Fe(2+) transport protein A of Escherichia coli O157:H7 is a small protein involved in ferrous iron uptake. The site considered here spans one face of a helix, the neighboring strands and the loops around them.

Target sequence: MQYTPDTAWKITGFSREISPAYRQKLLSLGMLPGSSFNVVRVAPLGDPIHIETRRVSLVLRKKDLALLEVEAVSC

Starting binder, a nanobody of 121 residues: EVQLVESGGGLVKPGGSLRLSCAASGFKYKPKSMAWFRQAPGKEREFVSAIMHHYETFYVDSVKGRFTISRDNAKNSLYLQMNSLRAEDTAVYYCAATGYKRRKPPIDLYWGQGTLVTVSS

The predicted pose of the binder on its target:
Amino acid sequence: MQYTPDTAWKITGFSREISPAYRQKLLSLGMLPGSSFNVVRVAPLGDPIHIETRRVSLVLRKKDLALLEVEAVSC
Amino acid sequence: EVQLVESGGGLVKPGGSLRLSCAASGFKYKPKSMAWFRQAPGKEREFVSAIMHHYETFYVDSVKGRFTISRDNAKNSLYLQMNSLRAEDTAVYYCAATGYKRRKPPIDLYWGQGTLVTVSS
Repeated sequence: MQYTPDTAWKITGFSREISPAYRQKLLSLGMLPGSSFNVVRVAPLGDPIHIETRRVSLVLRKKDLALLEVEAVSC
Repeated sequence: EVQLVESGGGLVKPGGSLRLSCAASGFKYKPKSMAWFRQAPGKEREFVSAIMHHYETFYVDSVKGRFTISRDNAKNSLYLQMNSLRAEDTAVYYCAATGYKRRKPPIDLYWGQGTLVTVSS
């Protein structure tokens, strides 16, 4: 999945490969299927990726963000 | 215009039960996920349980086997049956539901006002 700055994404689910602990962390932050996040910044090498929601600002490795199933929210 | 209204909180003795309800209105589409969070005095808000519109459920470990989340998609209502209550369950319980608006920052969750649950002798 290629993320670009200033784009919005809707979570549709979690990868079956996601660890229960990581899924629990995402759930605790309010990142549920049906919720959305914005990509704020992508580092020059494409990793890590800064995302935000209304409540949370996260910097995640590309491999960790790839465990969220998503769809683009088009303009 | 989206509203989430919790009810059912109160004072209960350890070992007791309470059933929380959340009525959701104003959604164009049924929320894909609904959830309960709680915030005890002096602590950060924590995840309790979530349920998807296809009824898959998630629970924090500390409530598994004691709490049951459910939803009524026809009524757009969310419930939490809390059994075997303990003092550490004392908190304000918040209903949350997924949604998005095209504004920055986006609204990732809608929240209710909270309902207080006190578990005390």

Numbering runs sequentially along each chain rather than by an antibody scheme. All structures and binding effects here are computed, not measured. Each mutant is made from, and compared with, the best design so far, called the template.

The first mutant combines T98L and I107Q in CDR3, the third binding loop. The binder's Thr98 lies against target Leu32, Gly34 and Ser35, and its Ile107 against target Arg54. The model says the pair greatly weakens the interface, so the starting design remains the template. No reliable bound structure emerges. Leucine may be too bulky for position 98, but its effect cannot be separated from that of the glutamine.

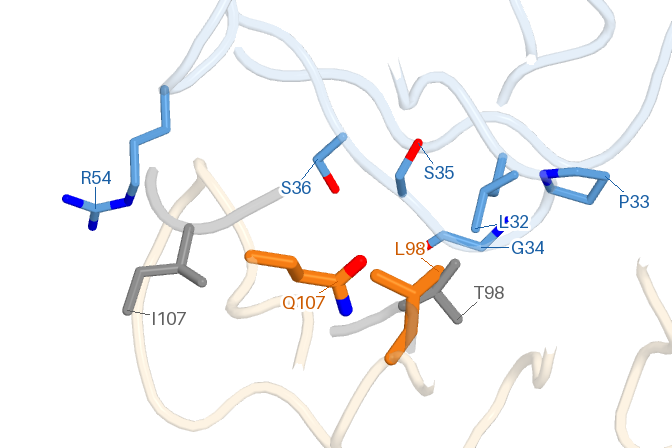
T98L and I107Q, with old side chains in gray, new ones in orange and target residues, including Leu32, Gly34, Ser35 and Arg54, in blue. In every panel, a dashed line is a polar contact in that particular model; the discussion ignores those that don't recur across predictions.

K32Y replaces a CDR1 lysine that touches target Thr12, Pro33 and Gly34. Introducing it is predicted to raise binding, and this mutant becomes the template. The tyrosine keeps those neighbors and adds a hydrogen bond to the backbone of Thr12. A flat ring probably suits the exposed proline and glycine better than a flexible, charged chain does.

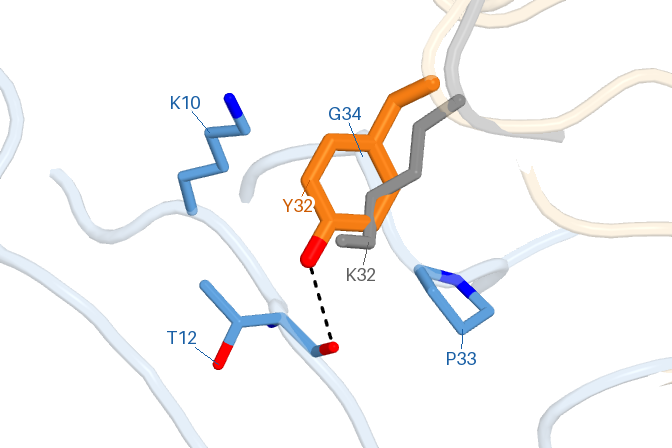
K32Y beside target Lys10, Thr12, Pro33 and Gly34.

F58Y adds a hydroxyl to a CDR2 ring that rests against target Phe14, Arg23 and Leu27. Once it is introduced, the computed interaction persists essentially unaltered, and the template stays. Tyrosine meets the same residues, suggesting that the shared ring does the work.

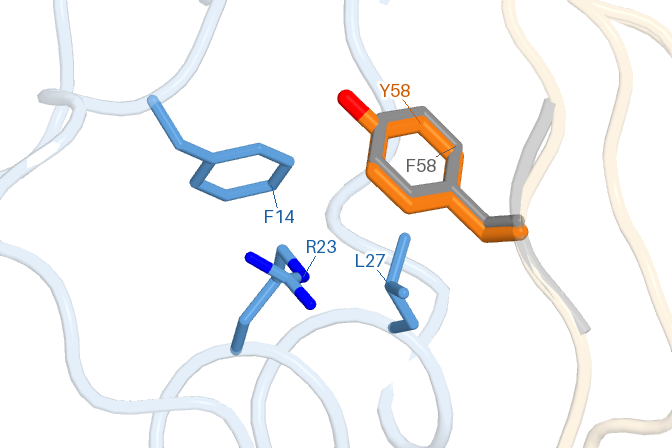
F58Y with target Phe14, Arg23 and Leu27.

S33T alters a CDR1 serine that touches target Leu32 and hydrogen-bonds to the backbone of target Pro33. The substitution has a neutral influence on predicted binding and is set aside. Threonine preserves both contacts, so its extra methyl group seems to fit without adding much.

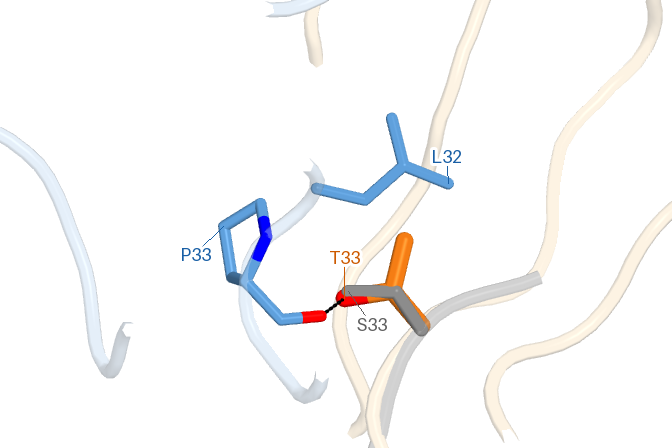
S33T next to target Leu32 and Pro33.

Y32D and P106T come together. The binder's Tyr32 covers target Thr12, Pro33 and Gly34, while Pro106 in CDR3 touches target Asn38. The model says the pair leaves the interface about as strong as before, and the template is unchanged. The aspartate retains contact with Gly34 and forms a salt bridge with target Lys10, while the threonine makes a backbone-to-backbone hydrogen bond with target Ser36. These gains may offset the loss of the ring, since a neutral pair can conceal opposing effects.

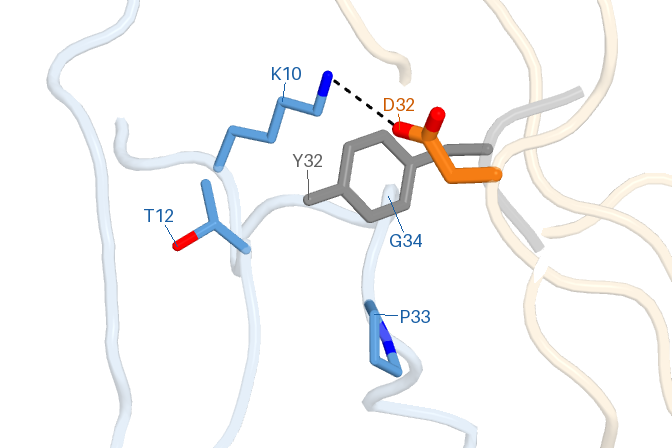
Y32D among target Lys10, Thr12, Pro33 and Gly34.

Y100W enlarges a CDR3 residue that has no lasting contact with the target in this template. Introducing it is expected to leave binding much the same, so it is not kept. The tryptophan hydrogen-bonds to target Lys10 through its backbone, which suggests that the larger ring itself finds little to do.

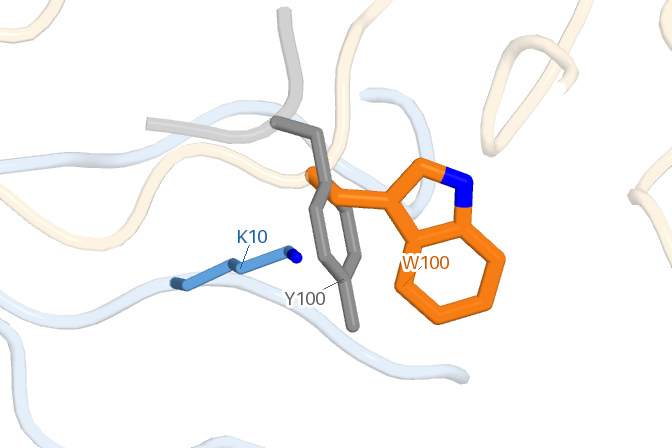
Y100W and target Lys10.

L109Q changes a CDR3 leucine lying against target Gly30 and Leu32. Once it is introduced, the modelled interaction weakens, and the template retains leucine. Glutamine hydrogen-bonds to the backbone of Gly30 but loses the contact with Leu32. A polar group must shed water to enter an interface, and this bond probably fails to repay both that cost and the lost nonpolar contact.

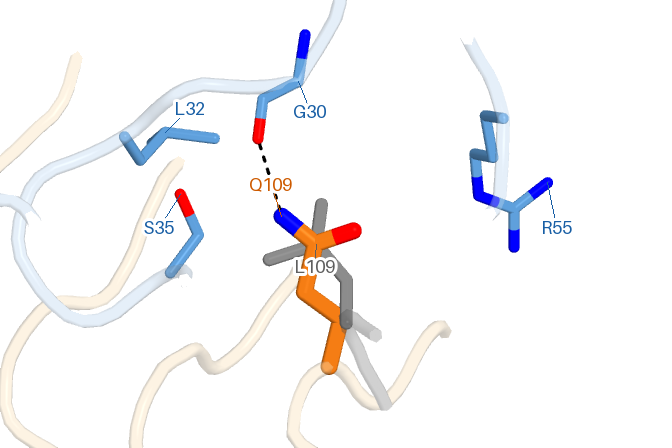
L109Q with target Gly30, Leu32, Ser35 and Arg55.

The next mutant carries S33T, T98V, Y100F and P106E. In the template, Ser33 meets target Leu32 and Pro33, Thr98 meets target Leu32, Gly34 and Ser35, Tyr100 has no consistent partner, and Pro106 touches target Asn38. Together the substitutions favor predicted binding, and all four enter the template.

On the binder, Thr33 keeps the hydrogen bond to the target backbone, Val98 keeps the old neighbors, Phe100 remains unengaged, and Glu106 forms a salt bridge with target Arg54. Framework residues Phe37 and Phe47 also gain contact with target Leu32. Valine has the shape of threonine without its hydroxyl, which plausibly suits a spot beside leucine, though this mutant alone cannot assign the credit.

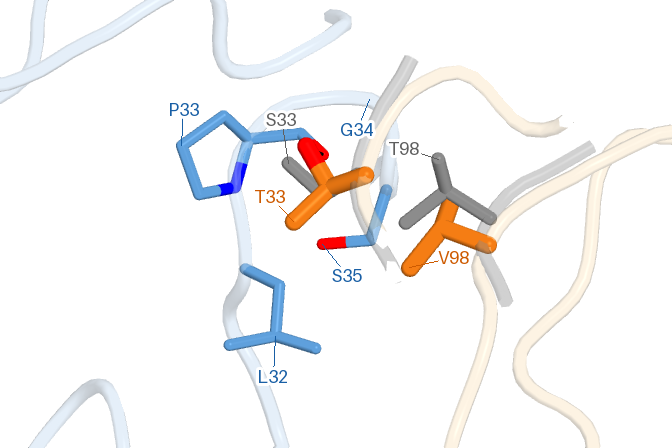
T98V and S33T along target Leu32, Pro33, Gly34 and Ser35.

Y32S, M52E, F58Q and L109R span all three binding loops. The binder's Tyr32, Met52 and Phe58 surround target Pro33, with the tyrosine also reaching target Gly34 and the phenylalanine target Phe14 and Arg23. Its Leu109 touches target Gly30 and Arg55. The model says this set severely weakens the interface, and it is discarded. The binder can no longer be placed with confidence. Replacing so much nonpolar surface with polar groups is a likely cause, and the new arginine may repel Arg55, but no single substitution can be blamed.

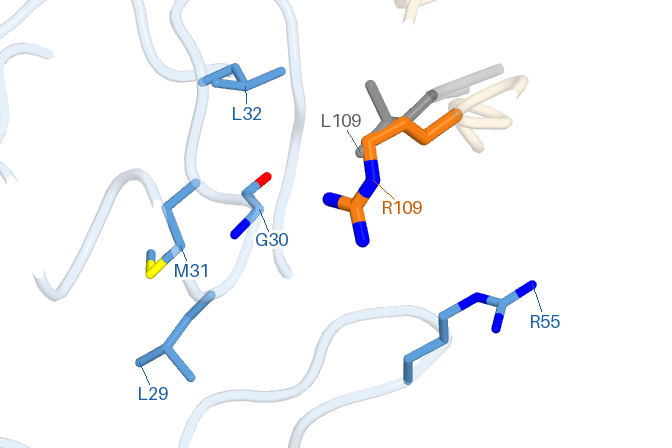
L109R near target Gly30, Leu32 and Arg55.

Y32D is now made alone, replacing the ring that lies over target Pro33 and Gly34. Introducing it is predicted to lower binding sharply, so tyrosine stays. Aspartate again pairs with target Lys10 but leaves Pro33, and the binder's Phe37 and Phe47 lose contact with target Leu32. In this template, the salt bridge appears to be a poor exchange for nonpolar contact.

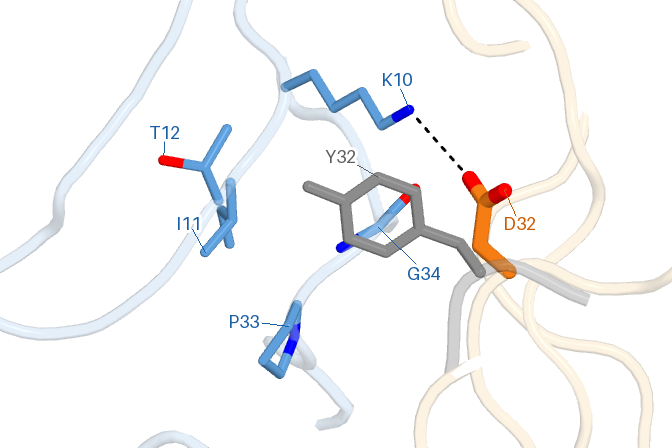
Y32D facing target Lys10, Pro33 and Gly34.

Another mutant joins Y32D with T33S, F58Y and E106T. The template's Tyr32, Thr33 and Phe58 all touch target Pro33, and its Glu106 pairs with target Arg54. Once these substitutions are introduced, the computed interaction weakens greatly, and the template stands. The salt bridge to target Lys10 appears and the one to Arg54 disappears. Ser33 of the binder keeps its hydrogen bond, while its Tyr58 touches only Pro33. Given its effect alone, Y32D could account for the decline.

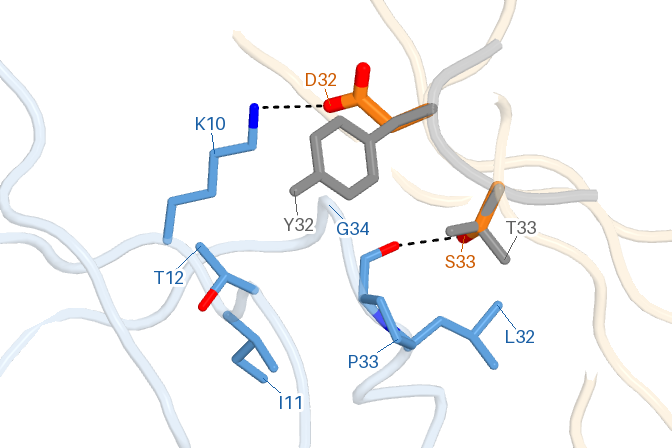
Y32D and T33S with target Lys10, Leu32, Pro33 and Gly34.

I107S shrinks a CDR3 side chain that now sits against target Gly34. The substitution favors binding in the prediction and joins the template. Serine only grazes Gly34, so the contacts do not explain the gain. A small polar residue may simply be easier to accommodate beside the target backbone.

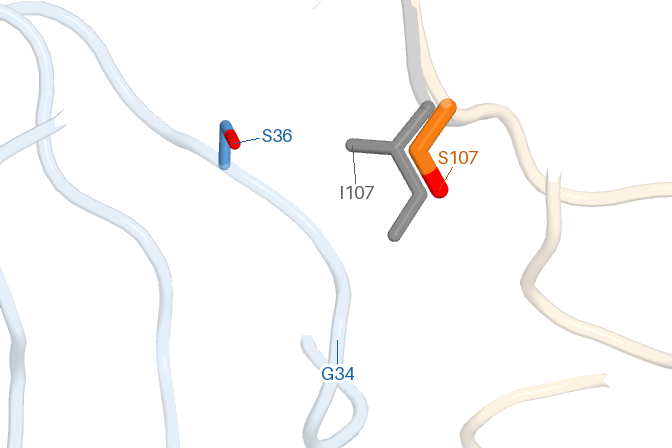
I107S beside target Gly34 and Ser36.

V98T restores a hydroxyl where the binder's valine meets target Leu32, Gly34 and Ser35. The model says it slightly weakens the interface, so valine is retained. Threonine touches the same residues, although the salt bridge from binder Glu106 to target Arg54 is lost. This reversal isolates position 98 and suggests a modest preference for a nonpolar side chain of this size.

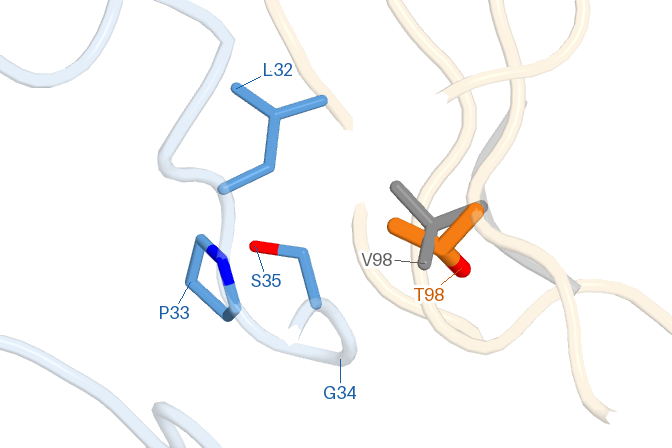
V98T against target Leu32, Gly34 and Ser35.

F58Y and E106T are then tried as a pair. The binder's Phe58 touches target Phe14 and Pro33, and its Glu106 pairs with target Arg54. Introducing both is expected to raise binding slightly, and this mutant becomes the template. Tyrosine keeps the ring's neighbors and adds target Arg23, while threonine finds no stable partner. The glutamate's salt bridge thus seems dispensable, but either substitution could supply the small gain, and F58Y alone was neutral earlier.

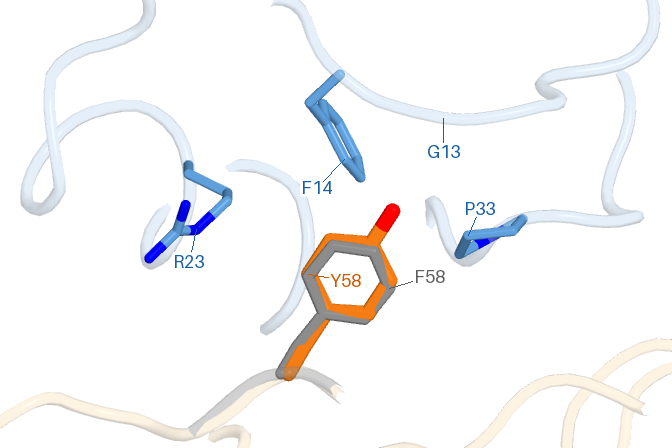
F58Y with target Gly13, Phe14, Arg23 and Pro33.

Y32D is applied to this template, in which the tyrosine still covers target Pro33 and Gly34. Once it is introduced, the predicted interaction weakens, and tyrosine is kept. Aspartate again trades Pro33 for a salt bridge with target Lys10, and the binder's Tyr58 loses target Phe14 and Arg23. Because Thr106 is already in the binder, the earlier neutral result for Y32D with P106T probably depended on the rest of that template.

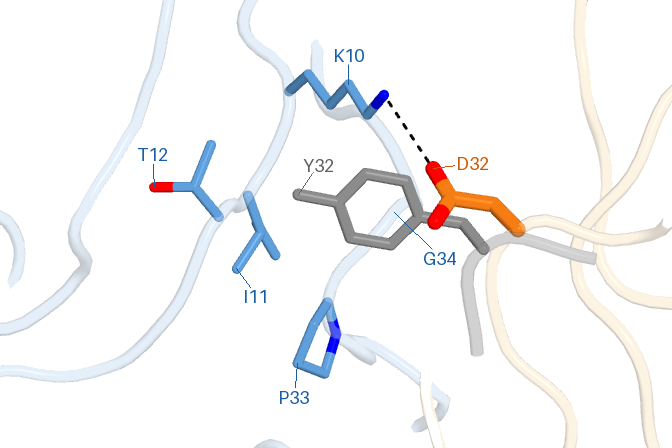
Y32D near target Lys10, Thr12, Pro33 and Gly34.

The best design overall carries K32Y, S33T, F58Y, T98V, Y100F, P106T and I107S. It is predicted to bind far better than the starting nanobody, with a confidently modelled interface.

Final sequence: EVQLVESGGGLVKPGGSLRLSCAASGFKYKPYTMAWFRQAPGKEREFVSAIMHHYETYYVDSVKGRFTISRDNAKNSLYLQMNSLRAEDTAVYYCAAVGFKRRKPTSDLYWGQGTLVTVSS

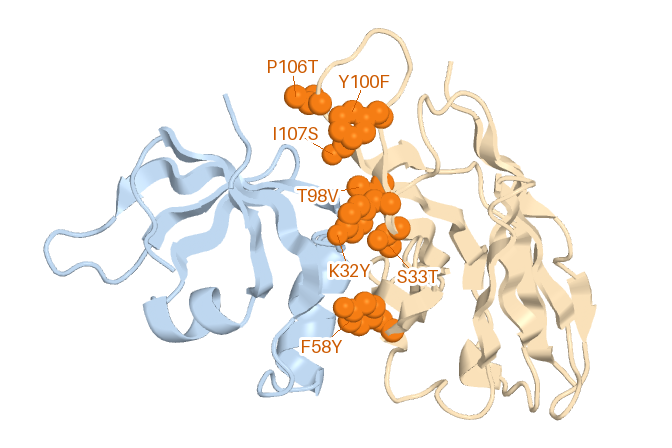
The whole final complex, with the target in pale blue, the binder in pale orange and side chains that differ from the start as orange spheres.

The predictions favor a binder that covers the target's stretch from Gly30 to Ser35 with mostly nonpolar side chains. On the binder, that means an aromatic ring at 32, a compact valine at 98 and leucine at 109, with Met52 and a ring at 58 also meeting target Pro33. Framework Phe37 and Phe47 extend the interface onto the target helix, and binder Asp108 pairs with target Arg54, though none of these three was varied.

Small hydroxyl-bearing residues suit binder positions 33 and 107, which in the final model hydrogen-bond to the backbone of target Pro33 and Gly34, respectively. Binder positions 100 and 106 appear more tolerant. The predictions generally disfavor trading nonpolar contact for a salt bridge or hydrogen bond, as with aspartate at 32 or glutamine at 109. They also disfavor making several of the nonpolar contact residues polar at once, or combining leucine at 98 with glutamine at 107.